# Side-Chain Substitutions in a Minibinder for a DUF1311 Protein

The target is a DUF1311 domain-containing protein from Gammaproteobacteria.

Target sequence: MRFLLVFNLVLMSFCAQAQEREIPEDCEVLEGWVTVWIDQVRQAREQIINLKMEGQAPDSDLESKYEYVKYESERFSKAFETRCNSQGFQAQN

Starting binder sequence: MRLEDFKEEFEERAKNKSPRTAFYLVYYKFDDELFDRVLENPEYKEEYEELEEIYKDMKKALEEKEKKQ

Backbone model:
């Protein structure tokens, strides 16, 4: 039972996340994705702040969403800086 | 880090980068720092909301510029 569930979850994740978004080569497309990711980070942060003001913590779904979009935002922004900007971007820690 | 510093940092980066690139580089830096401050001290929520308005205004301006190409 548990082994079958893990196997199925891995397969579904592998199909969905094995196609982890490739970073586009076109700089205009890449900048568009950077915009999308930054907006997603902003939305997640706003939700977390609102919960904090209500004395609450984000649930695991919100935490996972935030970590995912933050990771993608940093990955795409770094690629944009490296490939599409004559000056290197160093805001990525 | 003060929001009034946003304009100066944007102008500095825009000297050798497109305005779009300069904006996103500076916004991400300010958003990351203010988020941490608000989590530690809710008094910063108003400043965070001001940054949110800057983002929305700039995003809209950039999108309108792209449509008029």

All structures and effects described here come from comparing predictions, and none is measured.

## Step 1: T21K/L25W

T21K/L25W, in binder helix 2, is computed to be strongly unfavorable. Lysine keeps threonine's contact with target F80 and hydrogen-bonds to the backbone of target C84. Position 25, previously without a steady partner, only grazes target E81. A charge beside an aromatic ring, or poorly accommodated bulk, may outweigh the new bond. The starting design remains the incumbent.

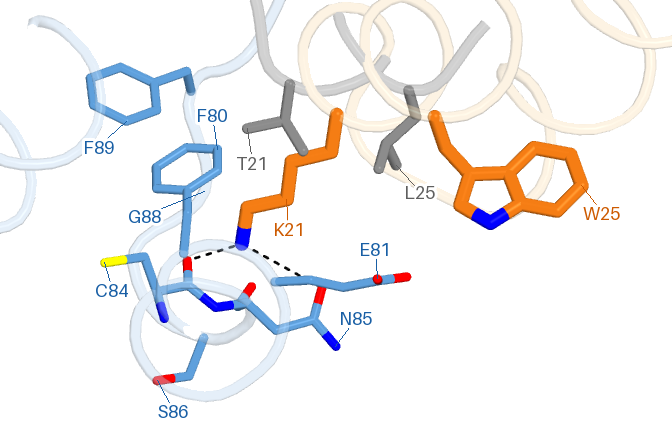
T21K/L25W near target F80, E81 and C84, with old side chains gray, new ones orange and target residues blue. Dashes in these pictures mark polar contacts in a single prediction; the text follows the consensus of the predictions, so the two can differ.

## Step 2: F35N/Y48R

The computed effect of F35N/Y48R is strongly unfavorable. In the incumbent, F35 of helix 2 lies against target R45, I48, I49 and Y66, while Y48 of helix 3 also covers I49. The variant cannot be placed reliably, plausibly because polar replacements suit this largely nonpolar patch poorly. Both aromatics stay.

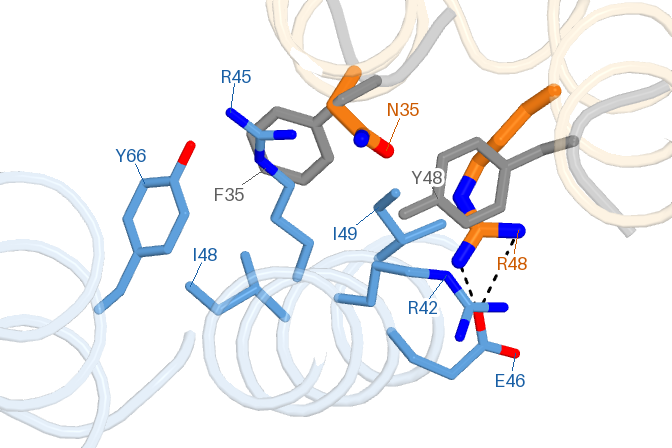
F35N/Y48R with target R45, I48, I49 and Y66.

## Step 3: T21M/K45L

T21M/K45L is computed to be strongly favorable and becomes the incumbent. Where threonine meets only target F80, methionine also reaches E31, V34 and T35, suggesting that a long, flexible, nonpolar chain fills this site better. Binder K17 and L25 also settle against F80. In helix 3, leucine simply preserves lysine's contact with target M53, although the substitutions' contributions cannot be separated.

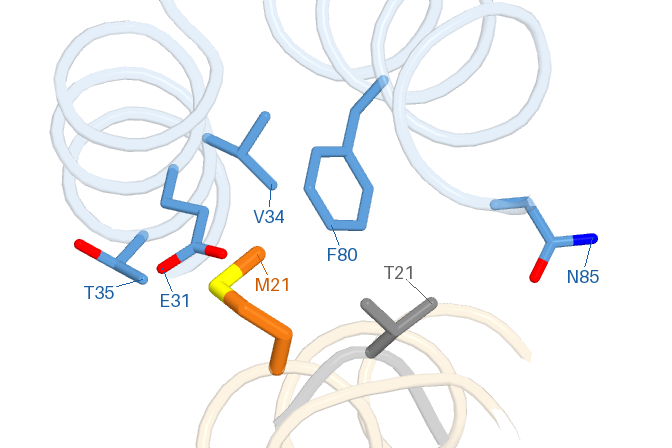
T21M among target E31, V34, T35 and F80.

## Step 4: L25F/Y55F

For L25F/Y55F, the computed effect is neutral, and the incumbent stands. Phenylalanine 25 adds target V34 and S77 to leucine's contacts with F80 and E81. In helix 3, F55 still rests on target R42 but lacks the hydroxyl that bonds to target D39. Gain and loss may cancel.

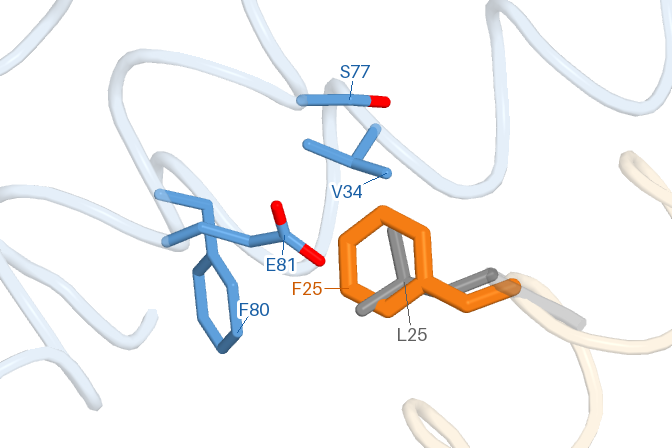
L25F with target V34, S77, F80 and E81.

## Step 5: R13E/Y55R

R13E/Y55R makes little computed difference and is not retained. In helix 1, position 13 trades a salt bridge with target E81 for a like-charge pairing. Position 55 turns its hydrogen bond with target D39 into a salt bridge, but brings positive charge beside target R42. Neighboring opposite charges on the target probably limit what a charged residue gains here.

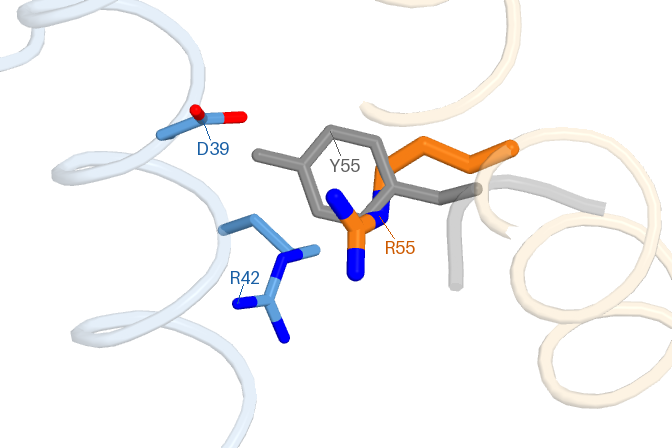
Y55R beside target D39 and R42.

## Step 6: K17T/M21T

The pair K17T/M21T is computed to be unfavorable. Binder loop residue K17 leans on target F80 and hydrogen-bonds to target N85, whereas threonine scarcely reaches either. T21 bonds to target E31 but gives up V34 and T35. The shorter chains appear to leave this surface poorly covered, and the incumbent is kept.

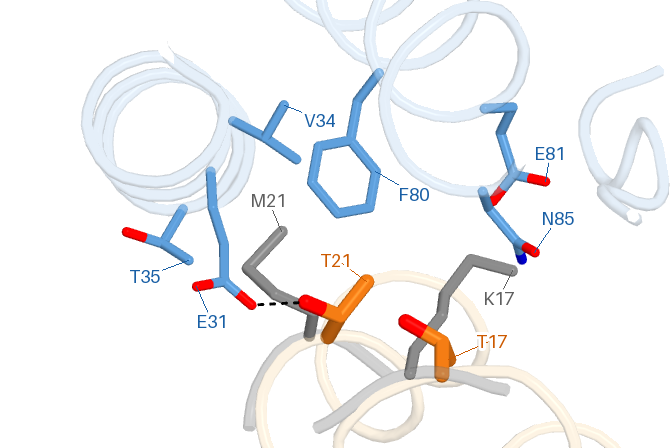
K17T/M21T with target E31, V34, T35, F80 and N85.

## Step 7: M21N/Y48W

With M21N/Y48W, the computed result is strongly unfavorable, leaving the incumbent in place. Asparagine retains only target F80 among methionine's partners, and binder K17 slips off that ring. Tryptophan keeps target I49 and adds E46. Lost nonpolar packing at position 21 would fit the earlier steps, though a cost from tryptophan cannot be excluded.

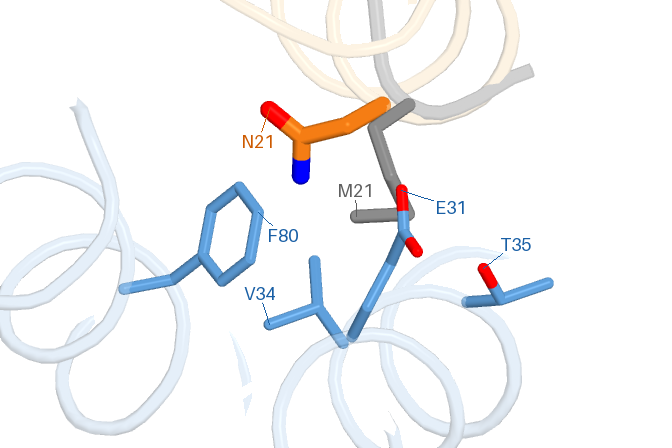
M21N near target E31, V34, T35 and F80.

## Step 8: K17R/R20Y

K17R/R20Y is computed to be unfavorable and is set aside. Arginine 17 preserves the hydrogen bond to target N85 but loses target F80. In helix 2, tyrosine 20 touches target T35 without the hydrogen bond that R20 makes. Either loss could matter, and conserving the loop's charge evidently does not conserve its packing.

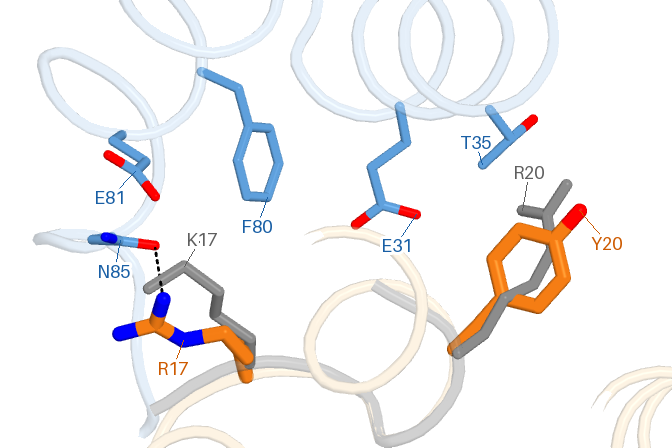
K17R/R20Y with target T35, F80 and N85.

## Step 9: K17M/L25F

Together, K17M/L25F are computed to be favorable, and both enter the incumbent. Methionine keeps contact with target F80 while giving up the bond to target N85. Phenylalanine adds target S77 to leucine's F80 and E81. More nonpolar surface around F80 is a plausible benefit. L25F is neutral alongside Y55F, so either K17M contributes here or Y55F masks a gain in step 4.

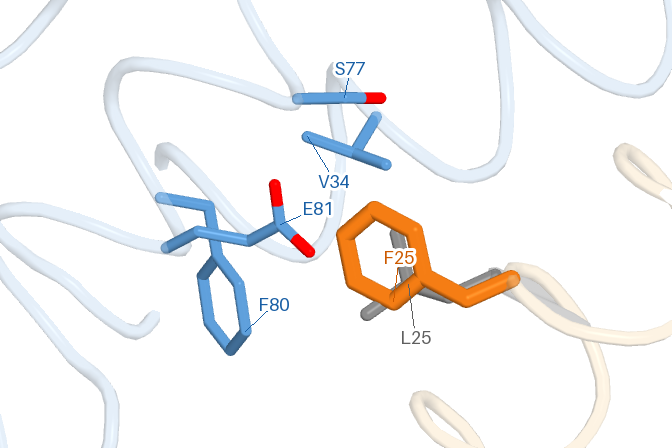
L25F beside target S77, F80 and E81.

## Step 10: R20M/E52D

R20M/E52D is computed to be neutral, so the incumbent holds. R20 by now only brushes target T35, and methionine finds no lasting partner. In helix 3, aspartate 52 loses glutamate's packing against target R42 but keeps the salt bridge, suggesting that charge matters more than length there.

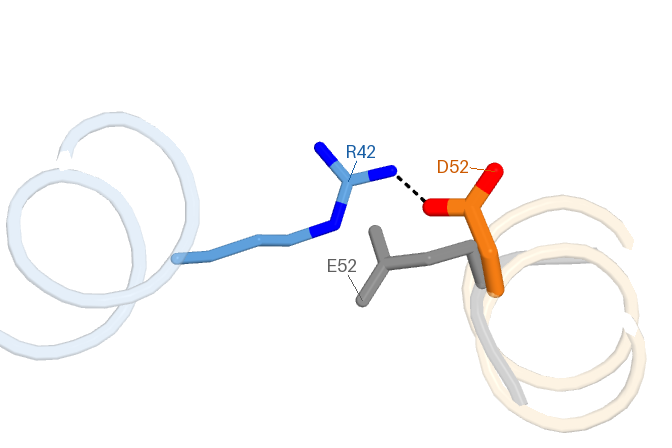
E52D beside target R42.

## Step 11: M21K/D32W

The outcome computed for M21K/D32W is strongly unfavorable, and neither is kept. The substitutions remove methionine from its site between target V34 and F80 and eliminate a salt bridge from helix 2 to target R45. No dependable binding geometry emerges, so the new contacts are unknown. As in step 1, partly burying a lysine may be costly.

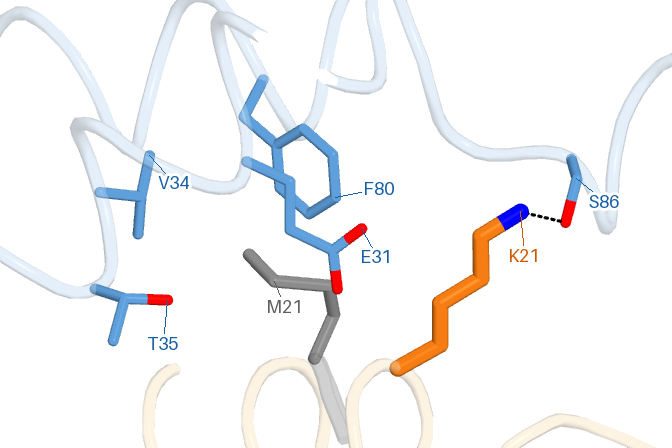
M21K with target E31, V34, T35 and F80.

## Step 12: R13Y/D31Q

R13Y/D31Q has essentially no computed effect and is not adopted. The salt bridge from position 13 to target E81 dwindles to a glancing contact, while that from position 31 in helix 2 to target R45 becomes a hydrogen bond. Neither bridge seems essential, although new contacts elsewhere, with target V34, K52 and M53, may compensate.

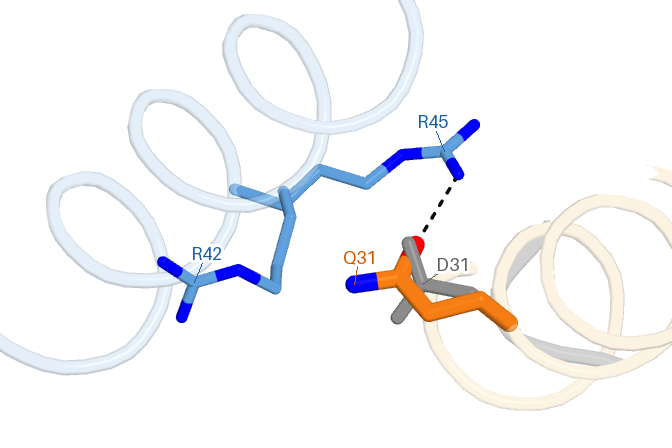
D31Q near target R42 and R45.

## Step 13: N16F/Y28S

N16F/Y28S is computed to be neutral, and the incumbent continues. At the end of helix 1, phenylalanine exchanges backbone hydrogen bonding with target S86 for packing against N85. In helix 2, serine keeps target I38 but loses tyrosine's contact with V41 and its bond to E74. The contacts do not readily explain why these losses are tolerated.

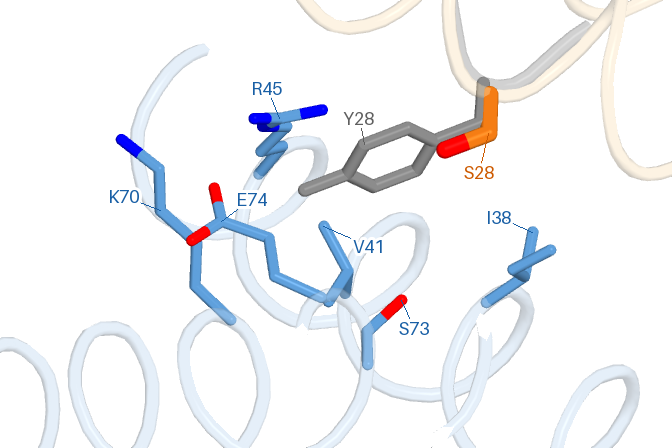
Y28S with target I38, V41 and E74.

## Step 14: Y28D/D31Y

For Y28D/D31Y, the computed change is unfavorable, and the pair is dropped. Aspartate 28 retains only target I38, while tyrosine 31 lies against target R42 and R45 without the former salt bridge. Since serine is tolerated at position 28, losing the ring seems an insufficient explanation. An acid near this nonpolar surface, or bulk at position 31, may be responsible.

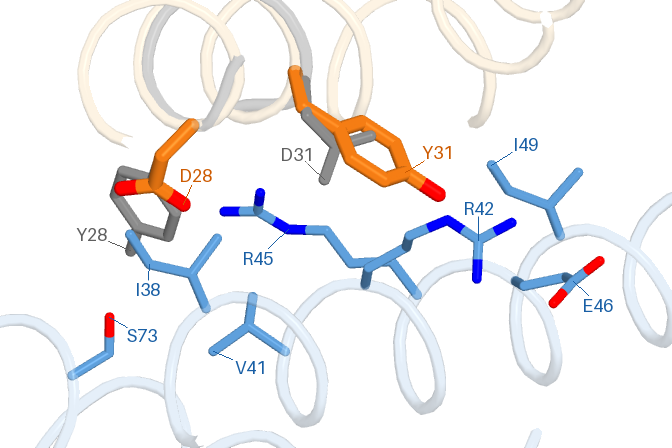
Y28D/D31Y among target I38, V41, R42 and R45.

## Step 15: F25S/F35M

F25S/F35M is computed to be strongly unfavorable. The incumbent's F25 covers target S77, F80 and E81, and its F35 covers the patch around target I48 and I49. Without these rings, the binder's placement becomes uncertain. Weakening nonpolar anchors at separate points along helix 2 is a likely cause, and both phenylalanines remain.

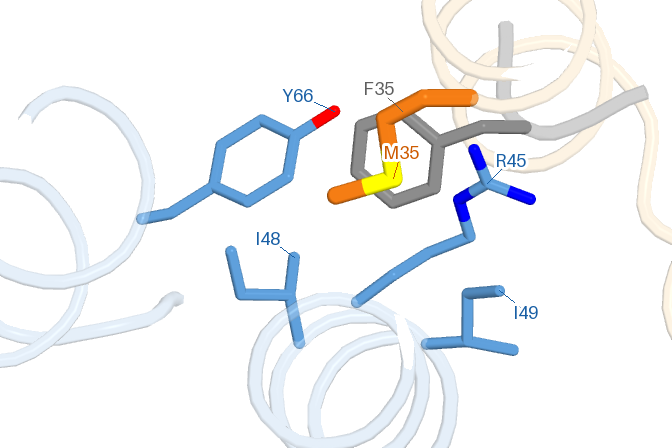
F35M with target R45, I48, I49 and Y66.

## Step 16: M17L/R20Y

The computed effect of M17L/R20Y is unfavorable, so the incumbent is unchanged. Leucine keeps target F80 and adds N85, while tyrosine replaces arginine's faint touch on target T35 with packing against E31 and T35. These gains do not explain the result. R20Y also appears in unfavorable step 8, but is not tested alone.

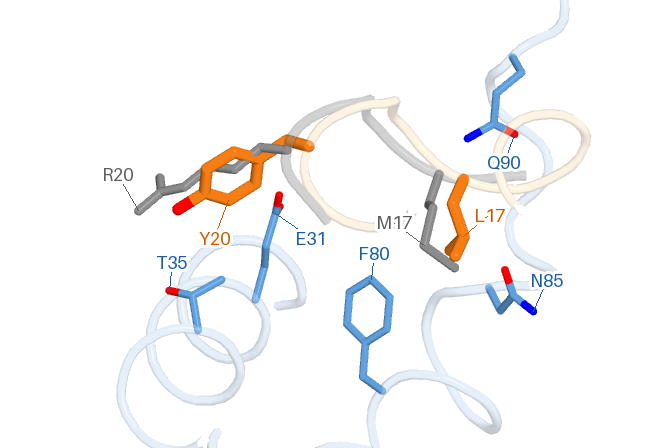
M17L/R20Y near target E31, T35, F80 and N85.

## Step 17: Y24V/Y55A

Y24V/Y55A is computed to be unfavorable and is not carried forward. In helix 2, valine keeps target I38 but loses T35. Alanine 55 forfeits both the bond to target D39 and the packing against R42. Binder M21, Y27 and Y28 also lose interactions, suggesting that the smaller side chains loosen the surrounding interface.

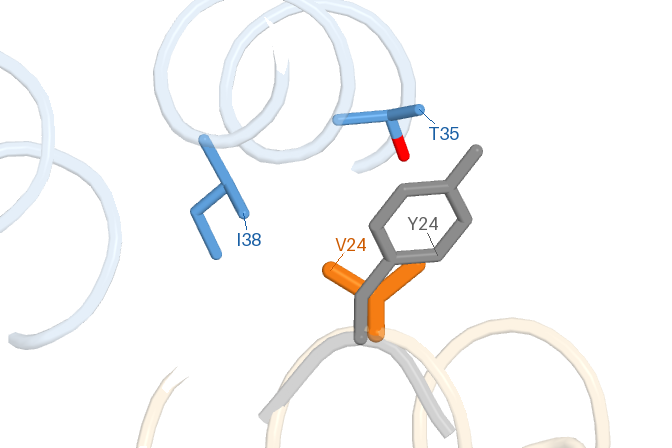
Y24V beside target T35 and I38.

## The resulting design: K17M/T21M/L25F/K45L

The best design is the incumbent from step 9. Its substitutions together are computed to be strongly favorable relative to the start, and its interface is predicted with confidence.

Final binder sequence: MRLEDFKEEFEERAKNMSPRMAFYFVYYKFDDELFDRVLENPEYLEEYEELEEIYKDMKKALEEKEKKQ

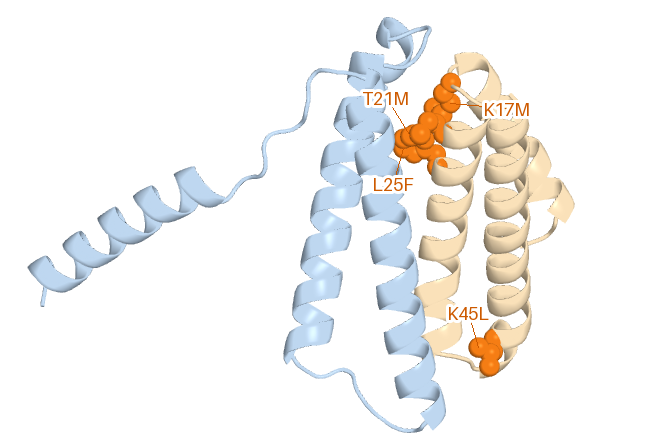
The final complex, with the target pale blue, the binder pale orange and side chains that differ from the start as orange spheres.

## What this target wants from a binder

The predictions favor nonpolar coverage of two target regions. Around target F80, they favor methionine at binder positions 17 and 21 with phenylalanine at 25. Around target I48 and I49, they favor keeping binder F35, supported by V38, L39 and Y48. Binder L45 accompanies the largest gain but has no steady contact in the final complex.

Between these regions, binder Y24, Y27 and Y28 cover target I38. Binder acids D31 and D32 pair with target R45, and binder E52 with target R42, although glutamine at 31 and aspartate at 52 are tolerated. Binder position 55 appears to need a side chain long enough to reach target D39 or R42.

The predictions disfavor designs with a short polar or charged residue at 21, replacement of F35, tyrosine at 20, Y28D with D31Y, or joint truncation of 24 and 55. Because the substitutions come in pairs, each single-position preference remains an inference.